# Fitting a helical minibinder to a SnoaL-like domain

The starting design is an 86-residue minibinder that lays two helices across the strands of its target, a SnoaL-like domain-containing protein from Ophiocordyceps.

Starting binder: MSEQAREYAFDLRDVLELFRAKFPDNPRVSAFVDRALELLDRDDADGLAEEVERFKASLTDEEYRQLAVYLIILAWLIDRYRYYSQ

Target: MSAFPGDGYEPAYPEQGSGATEEMKAMLTDFYRTSDQTEADERWVGMFTSDARVTIGGDEAVGEHEIRKMRVSMWEKTQGRKHNVAKVFPGRFADGGWEAMVLGEVRLMMEGTEVVVPWSGHAVLRRGDDGGWRFARYRVWLQWR

Computed backbone of the complex, before any changes:
């Protein structure tokens, strides 16, 4: 099993011109930590803009209500989750906003069995009304076996 | 070659090696990585873009699902490398 730095929530960023601020890096780390906490549904939902589009595998949610339903549904299917985030490739796209491609794995506990699922993600980050970074778009491709 | 293109080329090499390491028993992956690294060594961004699309087109749906995590990241990085190589 390959090593992930620290506790697995602090990925490698490109050394050259990553463009990612420490605030952005902290937000991404906090997101994956929050994702793995059973008592954090509203905090997780709050990390998206009110009109965000989230696609995880074949499921899509648009806006806060659908995103909350998606969060509850995914957590109901597993008894434990641990993300390990390997790398983040930040970038800028035509609208001048921040985007990131993310590579990682998630360890899932399903009825006493561990499954490790590799994944990649695409995130579009925007400032929320409070000035904090939030996801306006978040998409995950999961590699189920 | 721009500094940005060099930086994306470095990232591409890194992810290509991870891709190969993740699928060590897949000779089609190893062959693709070899071809991609050679194109990258020659700074052939257009050839690299064509190569990744050719590789993706050669896969069945099941094969693609198995490799998609890396192919999506590689395609994204190749597109940025190509943009900054102009």
């Amino acid at each position: 099993m390959s090593a992930f730095p620290g506790d697995g929530y602090e990925p490698a960023y490109p050394e050259q011109g990553s463009g990612a601020t420490e605030e952005m890096k902290a937000m991404l780390t906090d997101f994956y930590r929050t994702s793995d906490q059973t008592e954090a549904d509203e905090r997780w939902v709050g990390m998206f803009t009110s009109d965000a589009r989230v696609t995880i595998g074949g499921d899509e949610a648009v806006g806060e209500h659908e995103i909350r339903k998606m969060r509850v549904s995914m957590w109901e299917k597993t008894q434990g989750r641990k993300h390990n985030v390997a790398k983040v490739f930040p970038g800028r796209f035509a609208d001048g906003g921040w985007e990131a491609m993310v590579l990682g794995e998630v360890r899932l506990m399903m009825e006493g069995t561990e499954v490790v699922v590799p994944w990649s993600g695409h995130a579009v980050l925007r400032r929320g009304d409070d000035g904090g970074w939030r996801f306006a778009r978040y998409r995950v491709w999961l590699q189920w076996r | 070659m721009s500094e940005q293109a060099r930086e994306y080329a470095f990232d591409l090499r890194d992810v290509l090696e991870l891709f190969r390491a993740k699928f060590p028993d897949n000779p089609r992956v190893s062959a693709f990585v070899d071809r991609a690294l050679e194109l990258l060594d020659r700074d052939d961004a257009d050839g690299l873009a064509e190569e990744v699309e050719r590789f993706k087109a050669s896969l069945t749906d099941e094969e693609y699902r198995q490799l998609a995590v890396y192919l999506i990241i590689l395609a994204w990085l190749i597109d940025r490398y190509r943009y900054y190589s102009q």

Binder helix 4 supplies the mostly nonpolar center of the interface. Its Val69, Tyr70, Ile72, Ile73, Trp76 and Leu77 cover a target surface that includes Phe89, Met101, Leu103, Ser120 and Trp141, while its Gln66 makes a backbone hydrogen bond with target Gln143. Helix 1 is more polar. Its Asp11 and Val15 also meet Phe89, its Glu7 reaches target Gln16, and its Asp14 and Lys22 form salt bridges with target Lys87 and Glu105, respectively.

All structures and binding outcomes here come from computational prediction, not from measurement. Each round makes one mutation in the parent, meaning the best design so far, and is judged against it.

## The middle of helix 4 and the Phe89 patch

Round 1 makes I73S, a predicted loss. The binder's Ile73 rests against target Phe89, Leu103 and Ser120, whereas the serine variant cannot be placed reliably on the target. Serine is small and polar, so it probably leaves this greasy patch poorly covered.

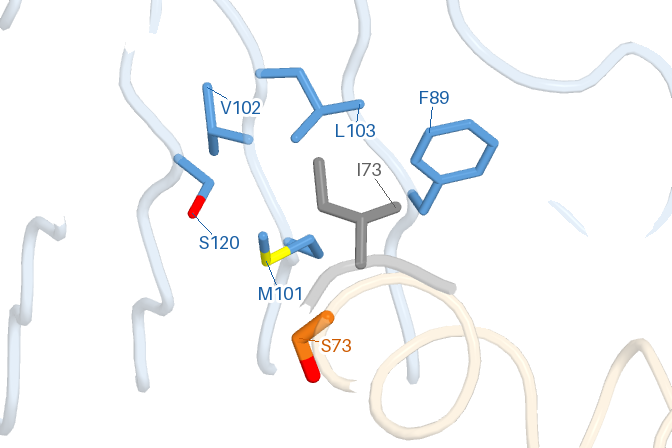
I73S is shown with the old side chain in gray, the new one in orange and target residues, including Phe89, Leu103 and Ser120, in blue. Dashes in these pictures mark polar contacts in a single prediction; the description keeps to bonds found in a majority of the models.

In round 2, I73E is expected to hurt. Again no dependable binding geometry emerges. Putting glutamate where isoleucine meets target Phe89 and Leu103 would strip water from a negative charge without an obvious partner to compensate, a likely source of the penalty.

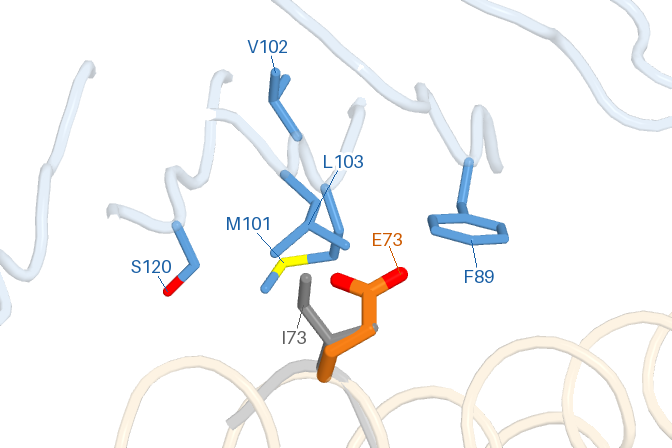
I73E is overlaid on the parent's pose, near target Phe89, Met101 and Leu103.

Round 3 moves one helical turn along to L77F, which is disfavored by the calculation. Binder Leu77 leans on target Phe89. Two aromatic rings can pair well in principle, but this variant's placement is uncertain, and the rigid ring may not fit where leucine does.

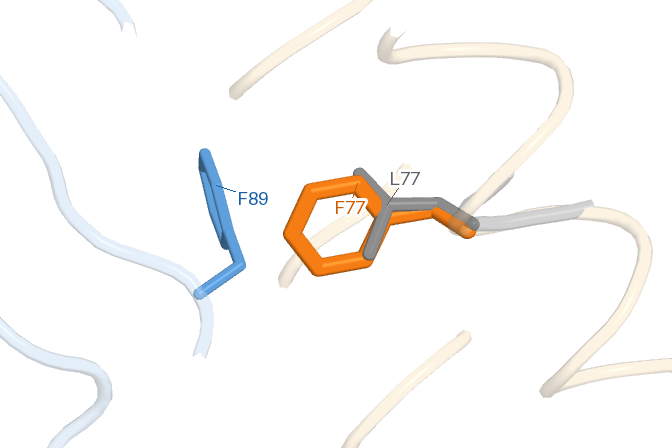
L77F is superimposed on the parent's pose beside target Phe89.

I73L, in round 4, is predicted to be deleterious. Isoleucine's fit against target Phe89, Leu103 and Ser120 gives way to a poorly defined complex. Leucine has the same atoms but branches one carbon farther from the backbone, which suggests that shape matters here as well as hydrophobicity.

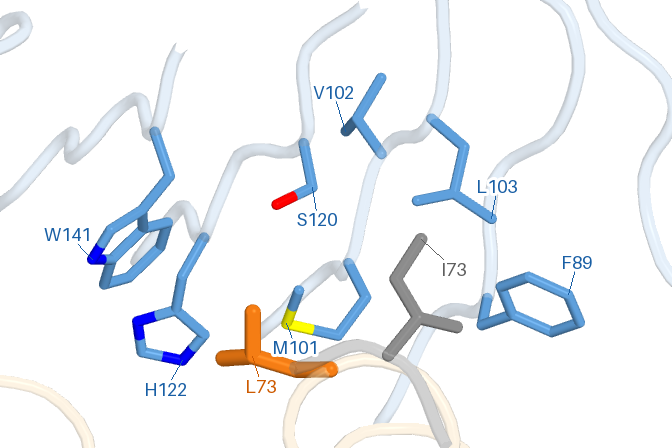
I73L appears among target residues including Phe89, Leu103, His122 and Trp141.

Round 5 makes I73V, a predicted gain. Valine keeps the contact with target Phe89 while giving up those with Leu103 and Ser120, so added contact does not explain the result. It retains isoleucine's branch at the beta carbon with one carbon fewer, and may let the helix settle more comfortably. I73V is carried forward in the new parent.

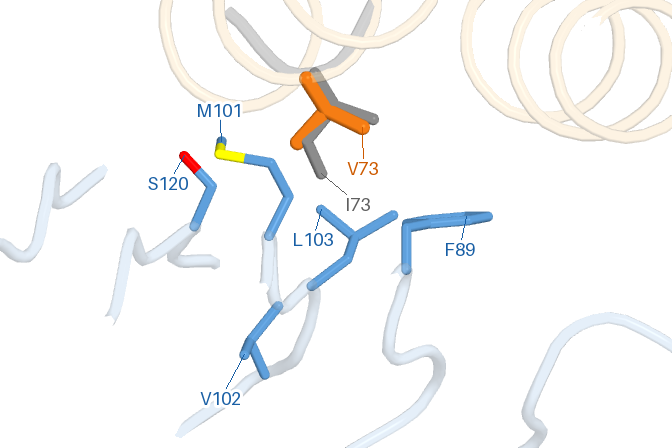
I73V is drawn with target Phe89, Met101, Val102, Leu103 and Ser120.

## Helix 4 beside Ser120 and Trp141

In round 6, I72F brings a large predicted loss. The parent's Ile72 lies against target Trp141, but with phenylalanine the binder finds no convincing position. A plausible reading is that the bulky target indole leaves too little space for another ring.

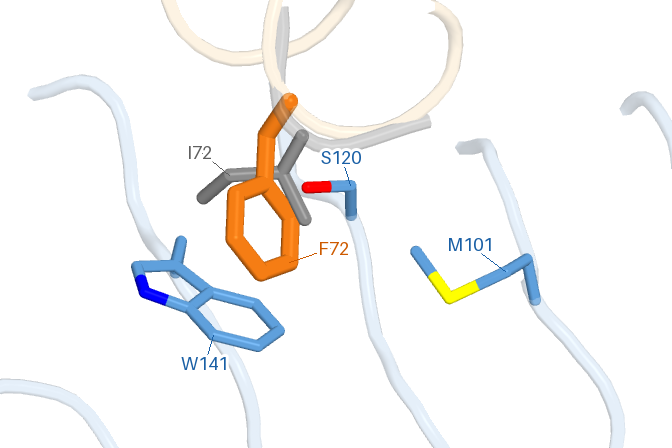
I72F faces target Met101, Ser120 and Trp141.

Round 7 tests V69A, which is strongly disfavored. Binder Val69 nestles against target Trp119, Ser120 and Gln143 and makes a backbone hydrogen bond with Ser120. The alanine variant has no reliable docking arrangement. Its backbone could still form that bond, so the missing methyl groups are the likelier cause.

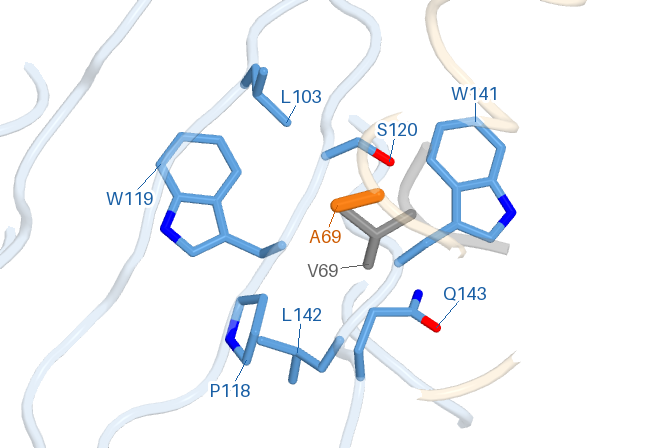
V69A is shown beside target Pro118, Trp119, Ser120 and Gln143.

## Helix 1 and the neighboring target loop

E7F, the mutation in round 8, is expected to hurt. Phenylalanine touches target Gln16 and Gly17 just as glutamate does, and binder Phe10 gains a contact with Gln16. These contacts offer no clear explanation, although a hydrophobic ring may be a poor match for this polar loop.

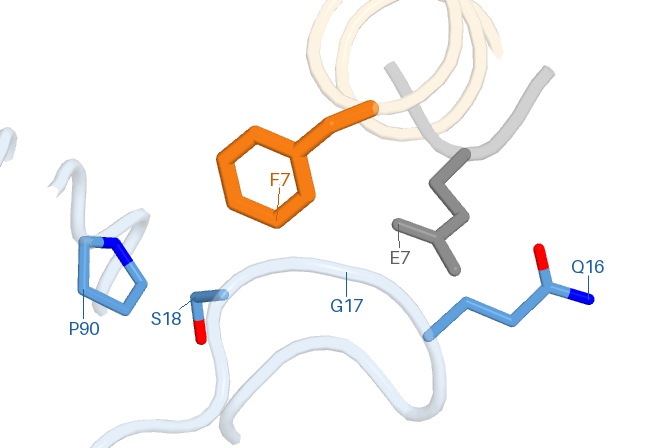
E7F lies near target Gln16, Gly17, Ser18 and Pro90.

Round 9 introduces F19L and is predicted to be neutral. Neither side chain makes lasting contact with the target, which fits the lack of effect. Elsewhere, binder Tyr70 loses its contact with target Leu103 at no evident net cost. The parent keeps Phe19.

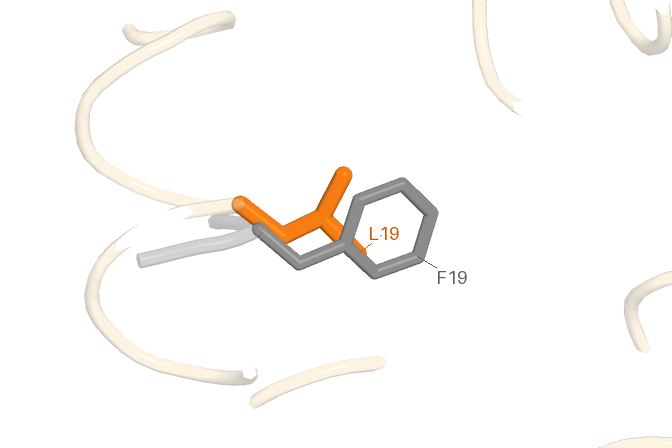
F19L is shown with no target residue near enough to draw.

## Helix 4 across the target's strands

In round 10, W76N is predicted to be deleterious. The parent's Trp76 spreads over target Phe89, Glu99 and Met101, while the asparagine variant lacks a trustworthy bound arrangement. A short polar amide can make hydrogen bonds, but probably cannot replace the broad face of an indole.

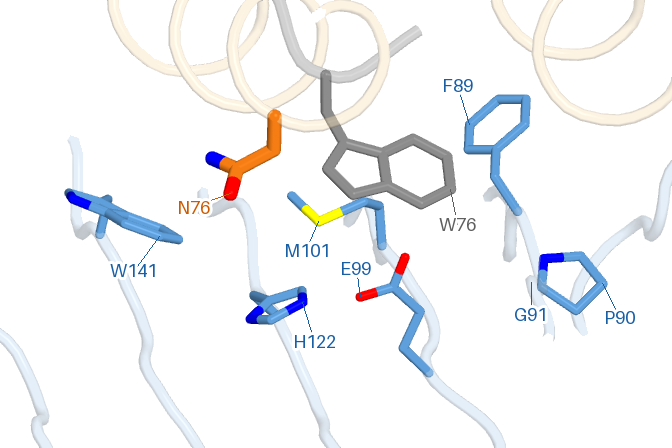
W76N is drawn with target residues including Phe89, Glu99 and Met101.

Round 11 tries W76A, also a predicted loss. Alanine offers only a methyl group where tryptophan spans target Phe89 and Met101, and the binder's position is again uncertain. Since both polar and nonpolar replacements are disfavored, the shared problem appears to be lost surface.

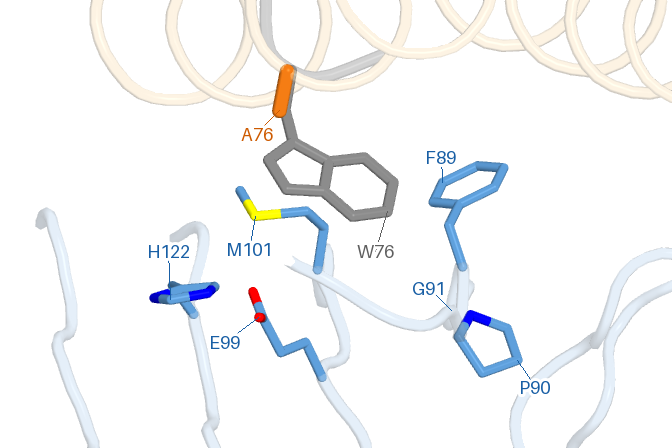
W76A sits opposite target Phe89, Gly91, Glu99 and Met101.

V73F, in round 12, is expected to hurt badly. Val73 touches target Phe89 in the parent, but no credible complex is modelled with phenylalanine. Alongside the serine, glutamate, leucine and isoleucine results, this points to a tight site that suits a compact, nonpolar, beta-branched residue.

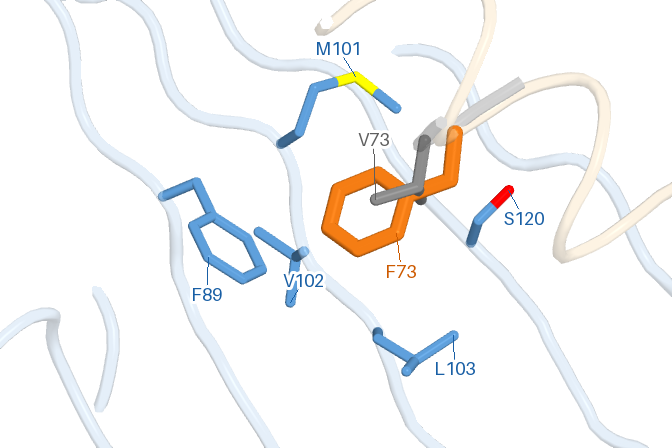
V73F is shown against target Phe89, Met101, Leu103 and Ser120.

Round 13 makes R80A, which the calculation disfavors. In the parent, Arg80 forms a salt bridge with target Glu99, whereas alanine has no consistent contact with the target. Binder Trp76 picks up target Gly91, but this apparently does not repay the loss of the charge pair.

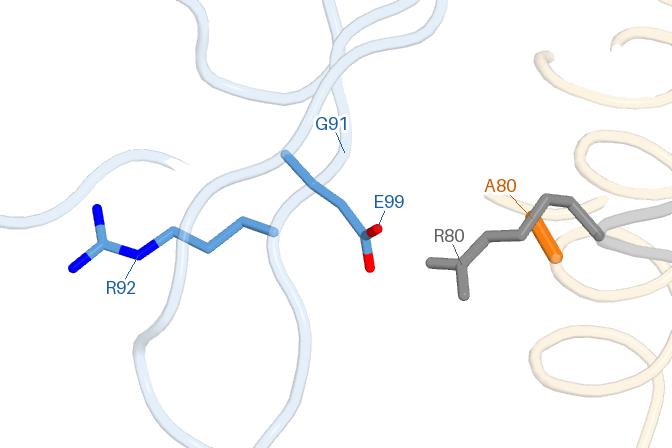
R80A appears beside target Gly91, Arg92 and Glu99.

Round 14 applies L77F to the Val73 parent, and the predicted loss is large. Leucine's contact with target Phe89 again gives way to an unsettled complex. Shortening the neighboring residue 73 does not seem to make room for a ring at 77.

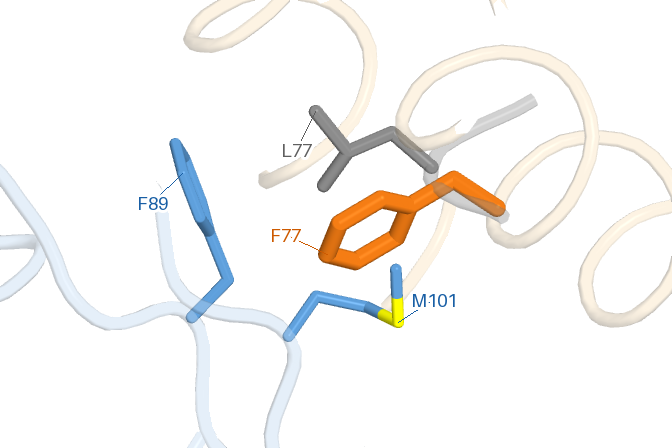
L77F is drawn next to target Phe89 and Met101.

In round 15, L77D is predicted to be strongly deleterious. The variant cannot be positioned with confidence. Aspartate would put a short, charged side chain where leucine covers target Phe89. Taken with L77F, this suggests that the site needs both nonpolar character and a leucine-like shape.

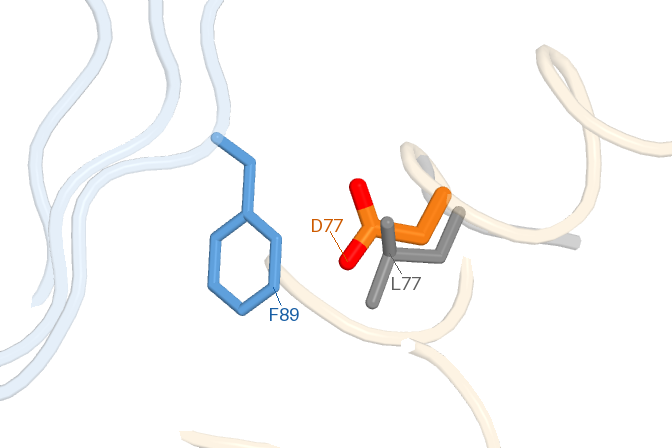
L77D is shown facing target Phe89.

V69Y, in round 16, gives a large predicted loss. Valine fits closely against target Trp119, Ser120 and Gln143, and the tyrosine variant has no well-defined placement. Its ring may push the helix away from the strands. With alanine also strongly disfavored, position 69 seems to have a narrow size window.

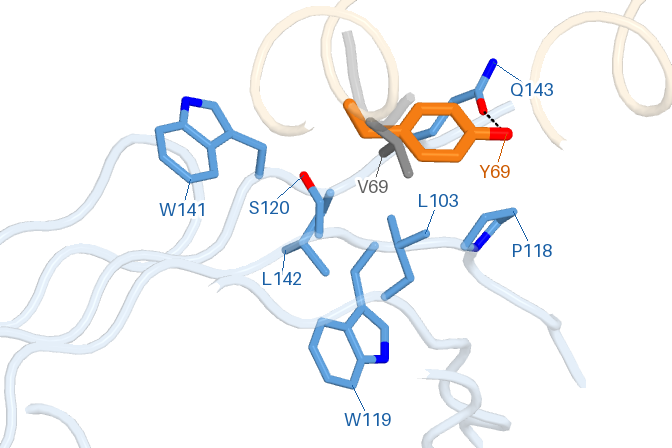
V69Y appears among target Trp119, Ser120, Trp141 and Gln143.

## The flanks at Pro14 and Trp141

Round 17 tests D11V, which is expected to hurt. Valine touches target Pro14 and Phe89, as aspartate does, but contacts shift elsewhere. Binder Phe10, Leu18 and Trp76 gain target Gln16, Lys87 and His122, respectively, while binder Glu7 leaves Gln16 and Trp76 leaves Phe89. A change in helix 1 may thus disturb useful aromatic packing on helix 4.

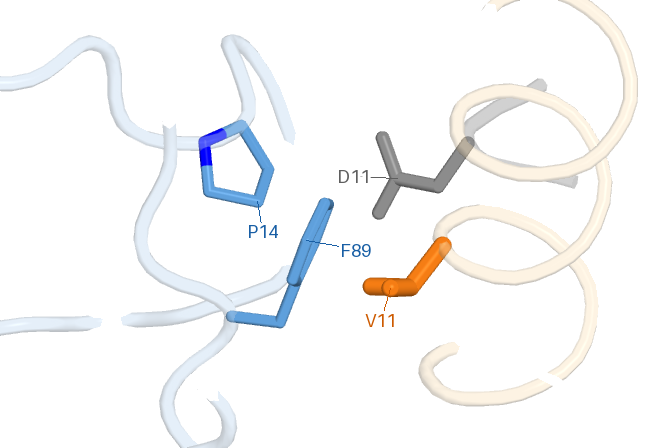
D11V is drawn with target Pro14 and Phe89.

Round 18 tests I72V, which brings a large predicted gain. Valine preserves isoleucine's contact with target Trp141, while binder Val69 now reaches target Pro118 and binder Val73 reaches target Met101. Removing one carbon may let the helix seat more closely, an interpretation that also fits the large loss with phenylalanine here. I72V joins I73V in the parent.

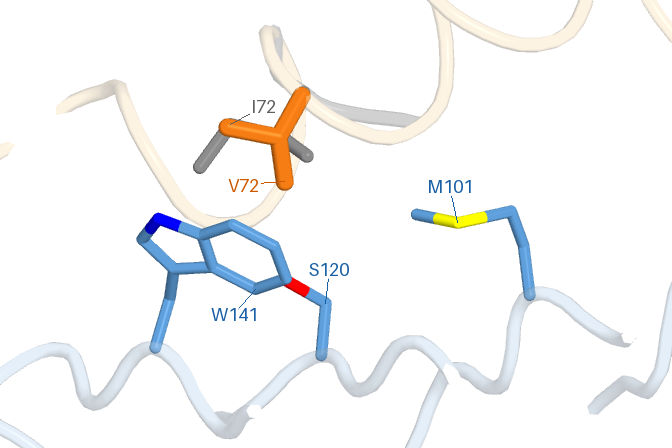
I72V is shown beside target Met101, Ser120 and Trp141.

In round 19, D11Y is disfavored by the calculation. Where this parent's aspartate touches only target Phe89, tyrosine adds Pro14 and Pro90 and hydrogen bonds to the Pro90 backbone. Binder Leu18 meets target Lys87, binder Gln66 gains a backbone hydrogen bond with target Gln143, and binder Glu7 trades target Gln16 for Gly17. However, binder Lys22 loses its salt bridge to target Glu105, and binder Val69 parts from target Trp141. Those losses may outweigh the additions.

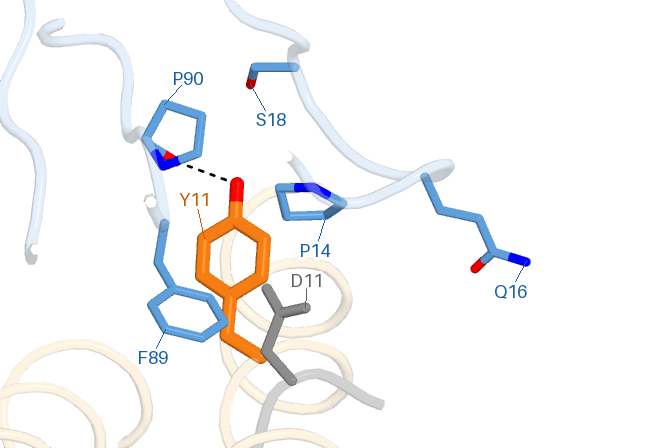
D11Y lies near target Pro14, Gln16, Phe89 and Pro90.

## The interface as a whole

The best design overall carries I72V+I73V. It has a confidently modelled interface and represents a large predicted gain over the start.

Final binder: MSEQAREYAFDLRDVLELFRAKFPDNPRVSAFVDRALELLDRDDADGLAEEVERFKASLTDEEYRQLAVYLVVLAWLIDRYRYYSQ

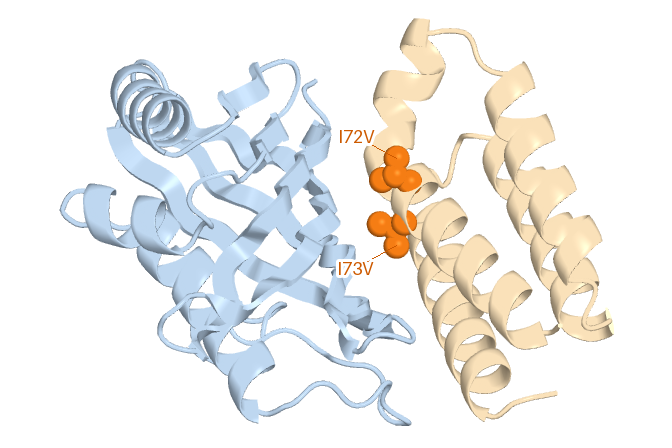
The whole final complex is shown with the target in pale blue, the binder in pale orange and the I72V+I73V side chains as orange spheres.

The predictions favor a closely fitted, nonpolar face on helix 4, with valines at binder positions 69, 72 and 73. Val69 sits against the target strands around Ser120 and Gln143, Val72 meets Trp141, and Val73 covers Phe89, Met101 and Leu103. Farther along the binder, they favor a broad tryptophan at 76, which lies over target Phe89 and Met101 and hydrogen bonds to Glu99. Leucine at 77 adds cover for Phe89, and a positive arginine at 80 pairs with Glu99.

On helix 1, the calculation prefers the acidic Glu7 and Asp11 to the more hydrophobic replacements tried, even when those add contacts. The salt bridges from binder Asp14 and Lys22 remain in the final model, though no mutation tests them directly.

The changes to avoid, by these predictions, are aromatic rings at binder positions 69, 72, 73 and 77, leucine or a polar residue at 73, negative charge at 73 or 77, and cutting back Val69, Trp76 or Arg80. This target appears to want compact, beta-branched side chains at the center of the interface, with larger and charged ones around them.